Reading a nanobody interface one swap at a time

A phenylalanine stands out from a helix of the target, a DUF3775 domain-containing protein from a Candidatus Melainabacteria bacterium. Methionines and a leucine lie near its ring, with charged side chains alongside. The binder is a nanobody of 122 residues.

Target sequence: MSVLKLTKTLDAEIVLEIIKLSDQSRNTERLMFQKLMTNQTQADAESPKRSLIDVLNSMSDEQVIELTALMWLGRGDYANETVKDAYLDALEVARKAFKREEVGYLVDKPLKAYLLKAMEFEADGAL

Starting nanobody: QVQLQESGGGSVQPGGSLTLSCAASGYISGIRAMGWFRQAPGKENEGVAAIYIGDGSTTYADSVKGRFTISRDNAKDTVYLRMNSLKPEDTAIYYCASLSRTYDGYDYYVYWGQGTQVTVSS

In silico complex, binder last:
């Protein structure tokens, strides 16, 4: 069972769902442009049951702030002696800069890579 | 809104080279993919090359593989199509296109440039 202790309002289940939806969104984008490239008109009718943007818009402000900080931690933007202190540095910046429009920023990021890396840092106890 | 401006078209002898550029402006953070398309007289518009913003992967039409290279300038919102070993069959109007997410994040739209002529003299 994956446990996420760094965050107070995000749990691992929500983060893993976001990773899945982000990956699906990128695949959909590739398929859409690939169909344009090959002049295919038949669209793939299968869409995610819940889009990434719907999930992000449903999250509380604190959940979005924590997700942003977690993503930045995984991206490597913050250095510190401990993973927890690096996360807390990212969290402080995310809170100060927070606007609800940041959901659009997150939607466009490679969330799978960064969030998986952040979870790896927490599990390893090392940056 | 995304605006796309092509440049670099012109006339060249068979076997020659040209590089096309496409500069994006406006809502560029929403761009998910960019690509080049071409339309020769009497033919359907066809995809030539694409680059996917998320992972930087590229795809090419079979007719241009090994001759054309799409690339992106990470510091600028510009994609390039380097065309080598040009053939008369490559003569066409070349269009830049982007797959772009709408401002609200719920939809996608394809934006097109106005085109640049490439002529390979026979």
């Amino acid at each position: 069972m994956s446990v996420l202790k760094l965050t107070k309002t995000l749990d691992a289940e929500i983060v893993l769902e976001i990773i899945k939806l982000s990956d699906q969104s990128r695949n959909t984008e590739r398929l859409m442009f690939q169909k344009l490239m090959t002049n295919q008109t038949q669209a793939d009718a299968e869409s995610p049951k819940r889009s990434l943007i719907d999930v992000l818009n449903s999250m509380s402000d604190e959940q979005v702030i924590e997700l942003t900080a977690l993503m930045w931690l995984g991206r490597g933007d913050y250095a510190n002696e401990t993973v927890k202190d690096a996360y807390l540095d990212a969290l402080e910046v995310a809170r100060k800069a927070f606007k609800r429009e940041e959901v659009g920023y997150l939607v466009d990021k490679p969330l799978k890579a960064y969030l998986l890396k952040a979870m790896e840092f927490e599990a390893d106890g090392a940056l | 809104q995304v605006q796309l401006q092509e440049s670099g078209g012109g006339s060249v002898q068979p076997g020659g080279s040209l590089t096309l550029s496409c500069a994006a402006s406006g809502y560029i953070s929403g761009i998910r993919a960019m690509g080049w398309f071409r339309q020769a007289p009497g033919k359907e518009n066809e995809g030539v090359a694409a680059i996917y913003i998320g992972d930087g992967s590229t795809t090419y039409a079979d007719s241009v593989k090994g001759r054309f290279t799409i690339s992106r300038d990470n510091a600028k919102d510009t994609v390039y199509l380097r065309m080598n070993s040009l053939k008369p069959e490559d003569t066409a109007i070349y269009y830049c296109a982007s797959l772009s997410r709408t401002y609200d994040g719920y939809d996608y739209y394809v934006y097109w440039g106005q085109g640049t002529q490439v002529t390979v003299s026979s």

Numbering runs sequentially along each chain, with no antibody scheme. No experiment backs what follows: structures and binding outcomes alike are computed predictions.

At the start, the binder's A33, F37, A50, Y52 and L99 surround that phenylalanine, target F33. Binder R32 and R101 form salt bridges with target E29, while binder Y106 reaches target I53, D54 and N57. Every swap is made in the binder, and each variant is built from and compared with the working design, the best one so far.

The first variant combines R32K in CDR1 with Y52D in CDR2, and computationally it binds less well than the start. The arginine had paired with target E29, and the tyrosine had rested against target R30 and F33. Lysine keeps the charge, but aspartate is a poor cover for an aromatic ring. The variant cannot be placed reliably, so this explanation is an inference.

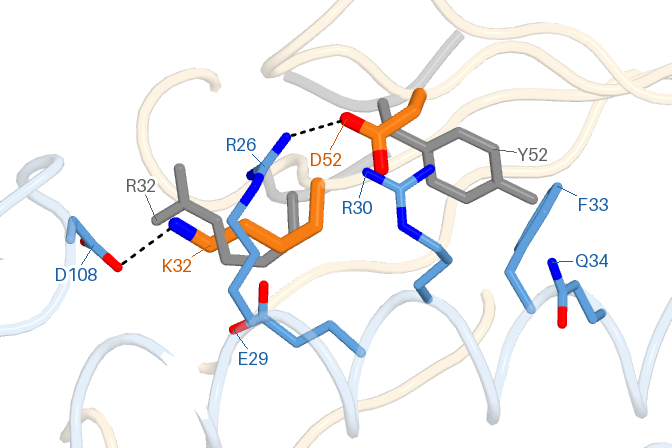
R32K and Y52D near target E29, R30 and F33, with old side chains in gray, new ones in orange and target residues in blue. Each close-up shows one of several predicted models, with close polar atoms joined by dashes; the text goes by what most predictions agree on, which may be fewer bonds.

With D55T in CDR2 and L99K in CDR3, the binder is predicted to bind far worse. Threonine cannot keep the aspartate's salt bridge to target R30, and lysine puts a charge where leucine met target E29, M32 and F33. No dependable pose emerges, and either swap could be responsible.

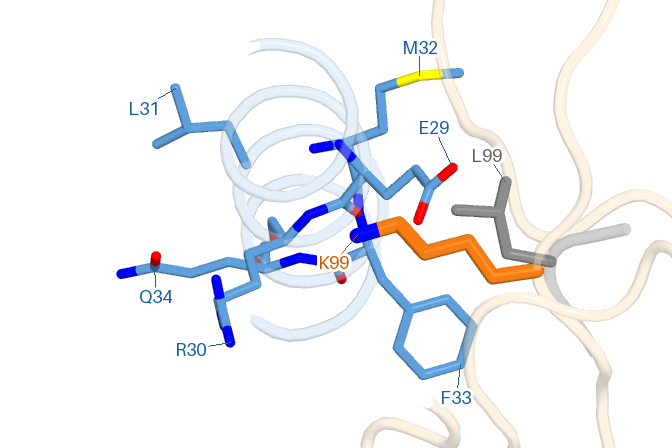
L99K beside target E29, M32 and F33, with the variant laid onto the earlier design's pose.

The expectation for R32H alone is weaker binding. Histidine is shorter than arginine and mostly uncharged at neutral pH, so it probably cannot sustain the salt bridge to target E29. Although the new pose is uncertain, a single swap ties the loss to this position.

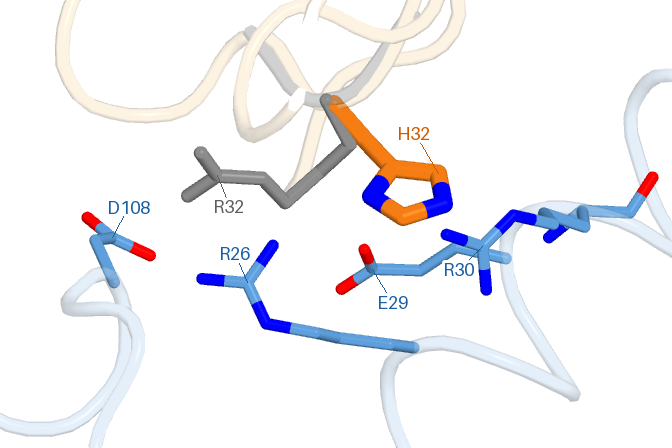
R32H near target R26, E29 and D108, with the variant laid onto the earlier design's pose.

When introduced together, T59I in CDR2 and Y108R and Y109H in CDR3 impair predicted binding. Binder T59 only grazed target M37, and binder Y109 had no lasting contact. Binder Y108, however, hydrogen-bonded to target E29 and lay against target M32. Losing that ring may be the cost here, but the new contacts are unresolved.

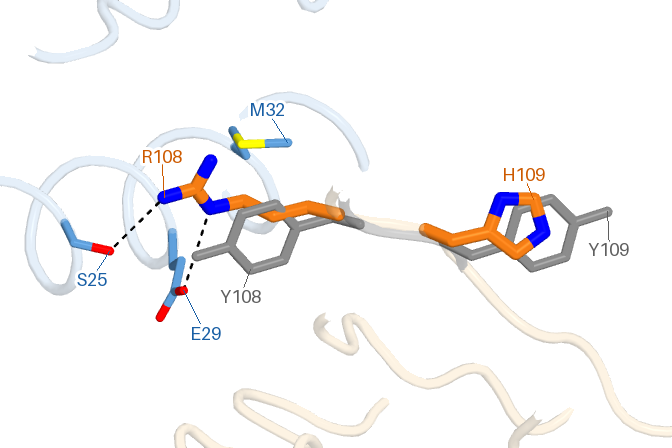
Y108R and Y109H with target S25, E29 and M32.

By the model's reckoning, the variant carrying S57E, Y108S and V110Y is a weaker binder. In CDR3, serine is probably too short to take over the tyrosine's contacts with target E29 and M32, while a bulky ring replaces the valine against target L36. Binder S57, in CDR2, had only brushed target R30. With no settled pose, the effects cannot be separated.

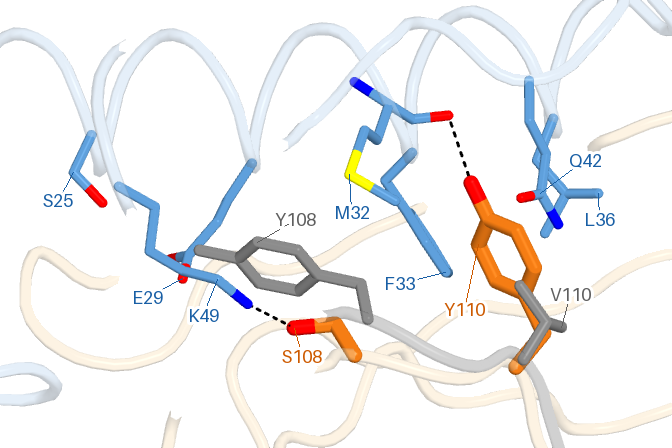
Y108S and V110Y near target E29, M32 and L36.

Computationally, the binder carrying G35L, R101N and Y108L compares unfavorably with the working design. Asparagine gives up the CDR3 arginine's salt bridges to target E29 and D108, and leucine at binder position 108 has no hydroxyl to offer target E29. G35L adds bulk in CDR1, where glycine skimmed target F33. All are plausible costs, though the binder's placement is unclear.

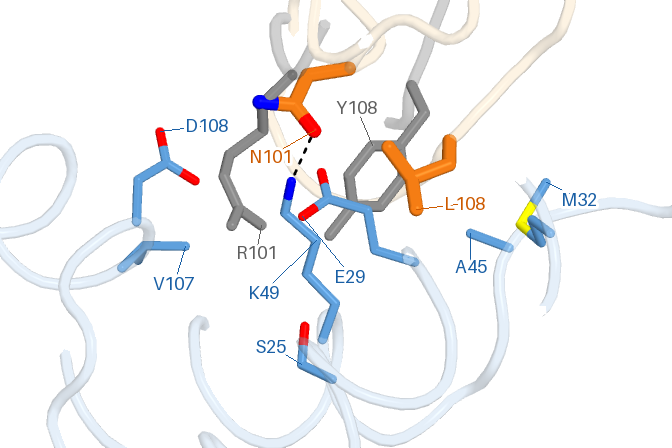
Y108L and R101N near target E29, V107 and D108.

With R32K and Y106P in place, predicted binding is worse. The CDR3 tyrosine had leaned on target I53 and hydrogen-bonded to target D54 and N57. Proline cannot form those side-chain bonds and restricts the loop's backbone. The pose is uncertain, and the lysine facing target E29 may share the blame.

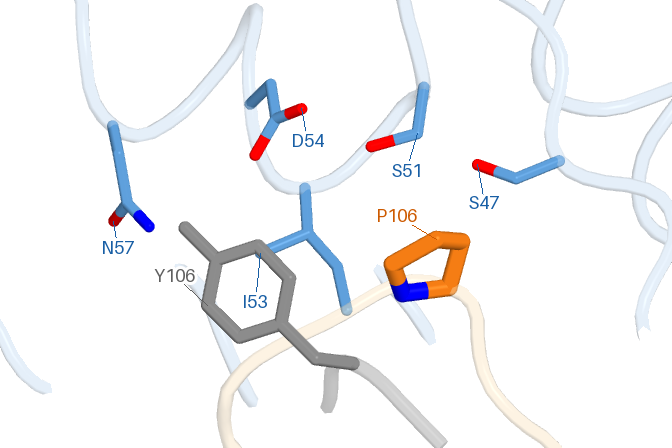
Y106P beside target I53, D54 and N57.

The pair T59I and L99W is expected to strengthen binding. Where threonine hardly reached target M37, isoleucine sits against target F33, Q34 and M37. Tryptophan retains the leucine's contacts with target E29, M32 and F33 and extends to L36. Binder Y52 also gains a hydrogen bond to target E29, while framework F37 loses its contacts with the helix. Larger nonpolar side chains seem to cover this patch better, though neither swap can be credited alone. Both enter the working design.

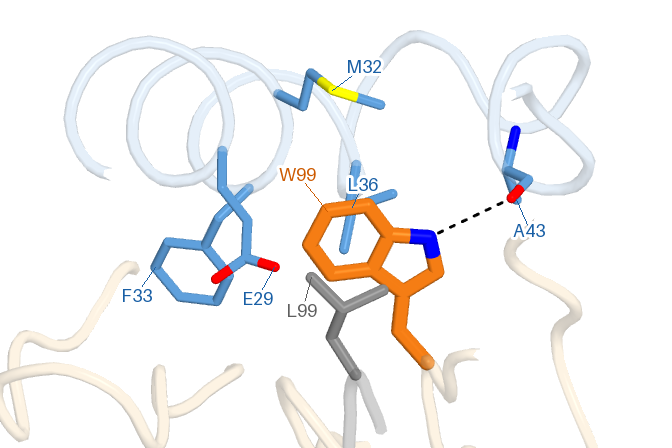
L99W among target E29, M32, F33 and L36.

Introducing R32I, Y52R and Y109D severely impairs predicted binding. Isoleucine cannot form a salt bridge with target E29. Arginine replaces the ring against target F33 and brings a positive charge toward target R30. Aspartate arrives where the tyrosine now touches target D44, another like charge. These clashes are inferred, since no reliable pose is found.

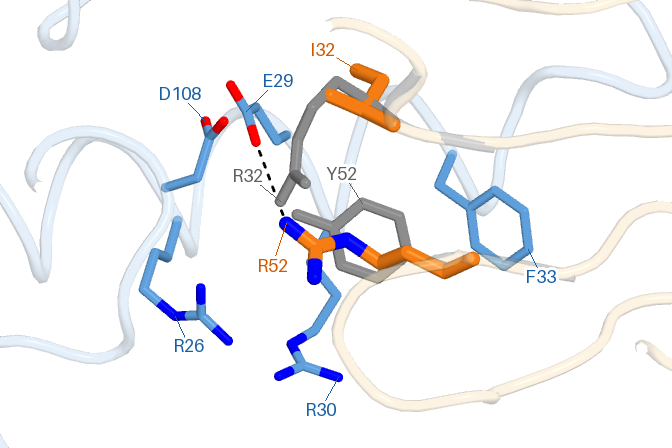
Y52R and R32I near target E29, R30 and F33.

By the model's reckoning, the variant with R32N, I59T and W99L is a far weaker binder. It undoes both adopted swaps, presumably thinning the cover over target F33, L36 and M37, and puts a short, neutral side chain opposite target E29. Its contacts cannot be read with confidence.

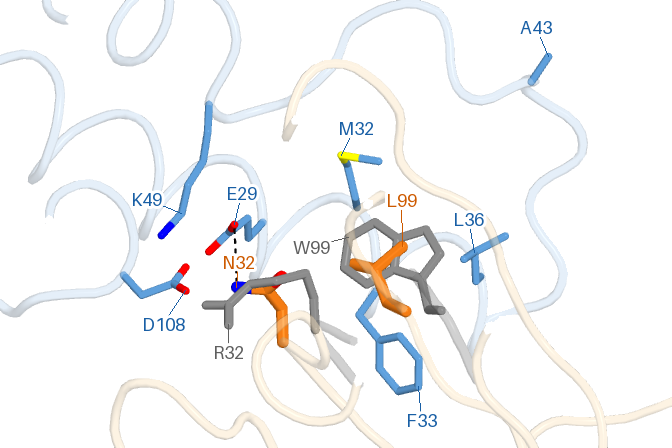
W99L and R32N near target E29, F33 and L36.

Computationally, the binder carrying V110I compares favorably with the working design. By this stage the CDR3 valine has no steady partner, whereas isoleucine, one carbon larger, reaches target Q40 and A43. The added contact probably accounts for the gain, and it comes with little change in shape. V110I is carried forward.

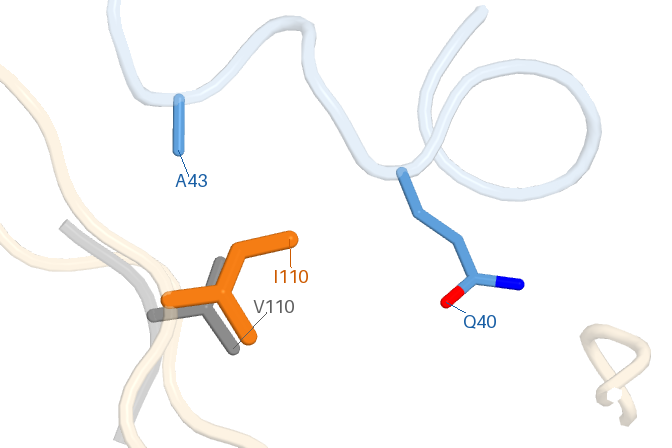
V110I beside target Q40 and A43.

With Y52L and Y108M in place, the binder is predicted to bind far worse. Leucine still touches target F33 but loses E29 and R30. Methionine keeps target S47 and P48 and picks up M32, yet drops the hydrogen bond to target E29 and the backbone bond to D44. Binder W99 and R101 also let go of target E29. Removing so many of that glutamate's partners at once is a likely cause.

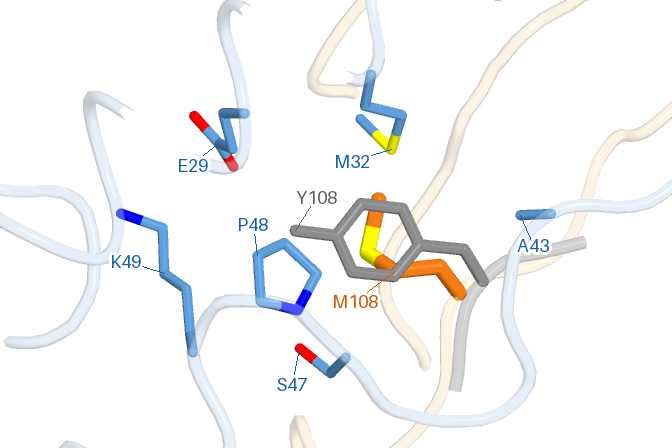
Y108M with target E29, M32, S47 and P48.

The expectation for R32F with Y52W is much weaker binding. Phenylalanine still touches target E29, but the arginine's salt bridges to target E29 and D108 are gone. Tryptophan preserves the hydrogen bond to target E29 and the contact with F33 while losing R30. A new salt bridge from binder D55 to target R26 does not compensate. Ring bulk appears to be a poor substitute for charge pairing here.

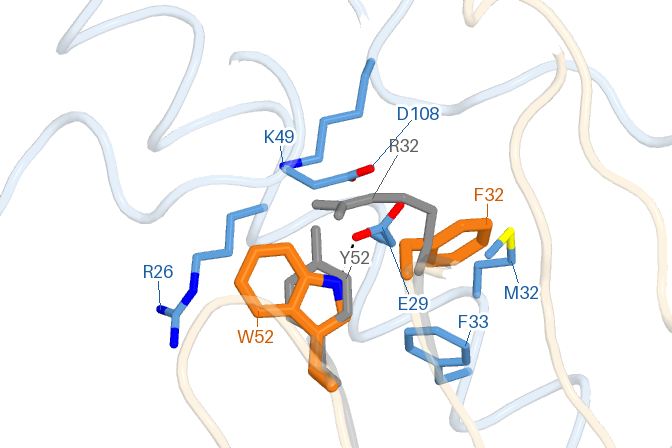
Y52W and R32F near target E29, F33 and D108, with the old binder laid onto the new pose.

When introduced together, Y52K, Y103I and Y108E sharply impair predicted binding. Both tyrosines that hydrogen-bond to target E29 disappear, and one becomes a glutamate that may repel it. Binder Y103, in CDR3, had only a glancing contact with target E101. The model settles on no pose that would confirm this reading.

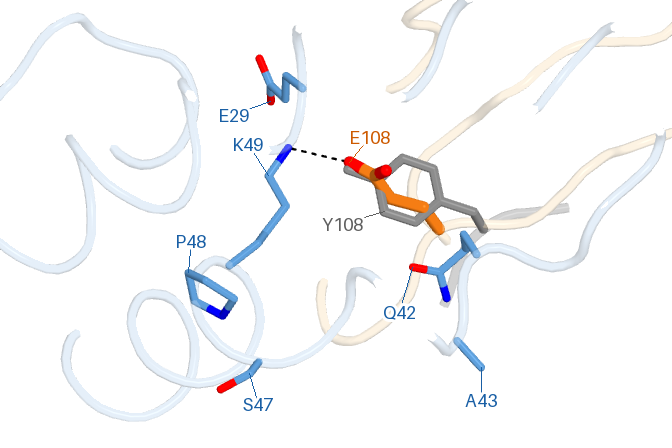
Y108E near target E29, S47, P48 and K49.

By the model's reckoning, the Y52F and Y108V variant is a far weaker binder. Phenylalanine keeps the ring but lacks the hydroxyl that bonded to target E29. Valine lacks both, and has less reach toward target S47 and P48. Losing the two hydroxyls together may be the problem, although the placement is again uncertain.

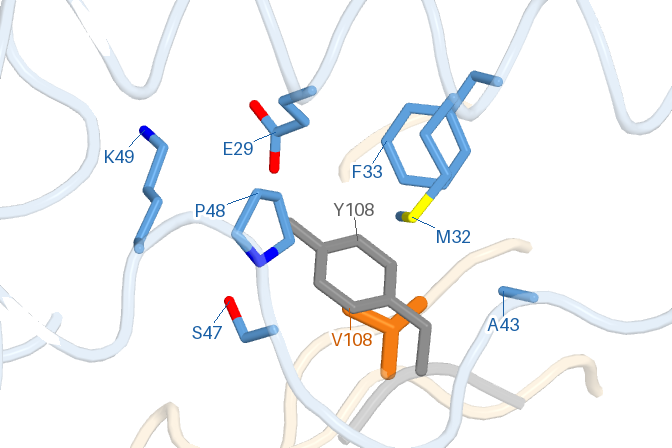
Y108V near target E29, S47 and P48.

Computationally, the binder carrying Y103R, Y108R and Y109H compares favorably with the working design. Binder R103 forms a salt bridge with target E102, where tyrosine only skimmed E101. Binder R108 gives up the tyrosine's hold on target E29 and bonds to the backbone of target A43 and A45. Binder H109 trades a backbone bond with target A43 for a hydrogen bond to D44. These gains seem to outweigh binder W99 losing target E29 and M32, and all three swaps are kept.

Y108R and Y109H also appeared in an earlier variant that lost ground. Since then CDR3 has gained contacts with the target loop around A43, and Y103R is new, so either difference could explain the reversal.

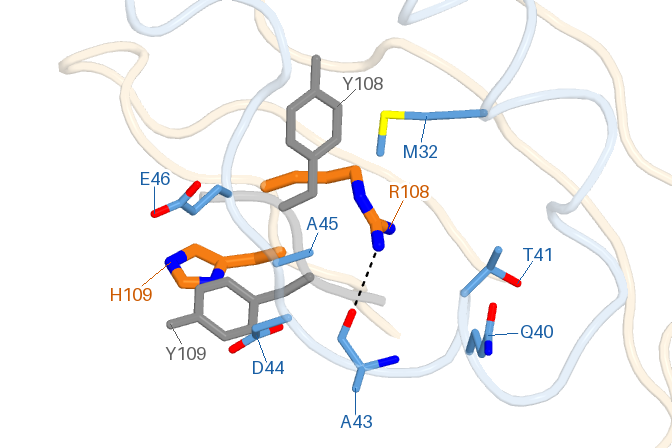
Y108R and Y109H along target A43, D44, A45 and E46.

With Y106W alone, the binder is predicted to bind far worse. The tyrosine lies against target R50, I53 and D54, hydrogen-bonds to D54 and N57, and makes backbone bonds with S47 and R50. Tryptophan is larger and lacks the hydroxyl, and no trustworthy pose results. Together with the proline variant, this suggests a site closely fitted to tyrosine.

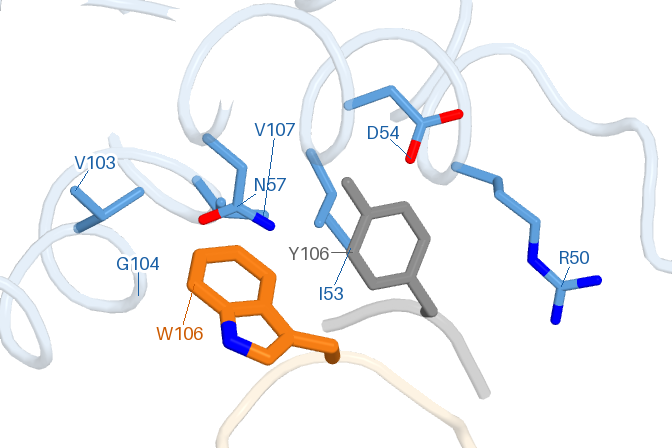
Y106W beside target R50, I53, D54 and N57.

The combination of R32Y, T58I and R108S is expected to weaken binding greatly. Tyrosine touches target E29 but forfeits the salt bridges to E29 and D108. Serine keeps the backbone bond with target A45 and loses the bond to A43. In CDR2, isoleucine finds no steady partner where threonine brushed target F33. Binder R101 regains its salt bridge to target E29, which is apparently too little to offset the losses.

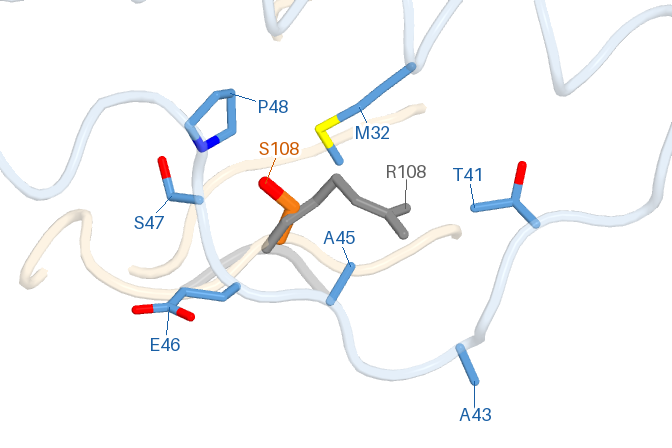
R108S near target A43, A45 and S47.

The best design overall carries T59I, L99W, Y103R, Y108R, Y109H and V110I. It is predicted to bind far better than the start, with moderate confidence in the modelled interface.

Final nanobody: QVQLQESGGGSVQPGGSLTLSCAASGYISGIRAMGWFRQAPGKENEGVAAIYIGDGSTIYADSVKGRFTISRDNAKDTVYLRMNSLKPEDTAIYYCASWSRTRDGYDRHIYWGQGTQVTVSS

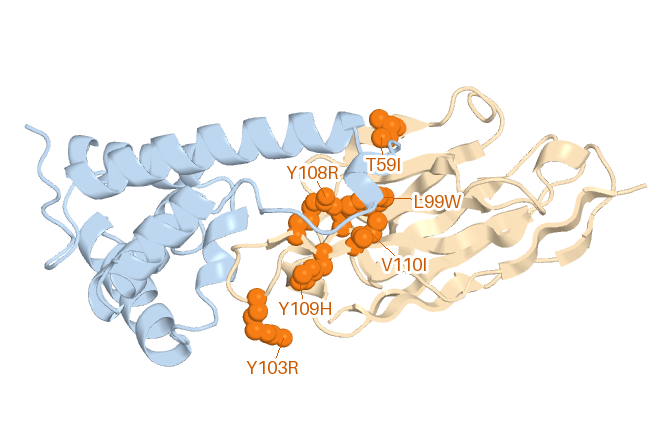
The final complex, with the target in pale blue, the binder in pale orange and side chains that differ from the start as orange spheres.

The predictions favor a binder that combines nonpolar cover with well-placed charges. Over target F33, L36 and M37, they favor isoleucine at binder position 59 and tryptophan at 99. Beside that patch, target E29 and D108 are met by the binder's R32 and R101, and target R30 by binder D55. Binder Y52 serves both regions, with its ring against target F33 and its hydroxyl at E29. Every variant replacing binder R32 or Y52 fares worse, though only R32H tests either position alone.

Along the rest of CDR3, the predictions favor tyrosine at 106 for target I53, D54 and N57, and isoleucine at 110 beside target A43. As a group, they also favor arginine at 103 for target E102, and the hydrogen-bond donors R108 and H109 for the target loop from A43 to A45. They discourage removing the positive charge at binder position 32, putting charges at 52 or 99, exchanging Y106 even for another aromatic, and stripping several partners from target E29 with nothing gained in return.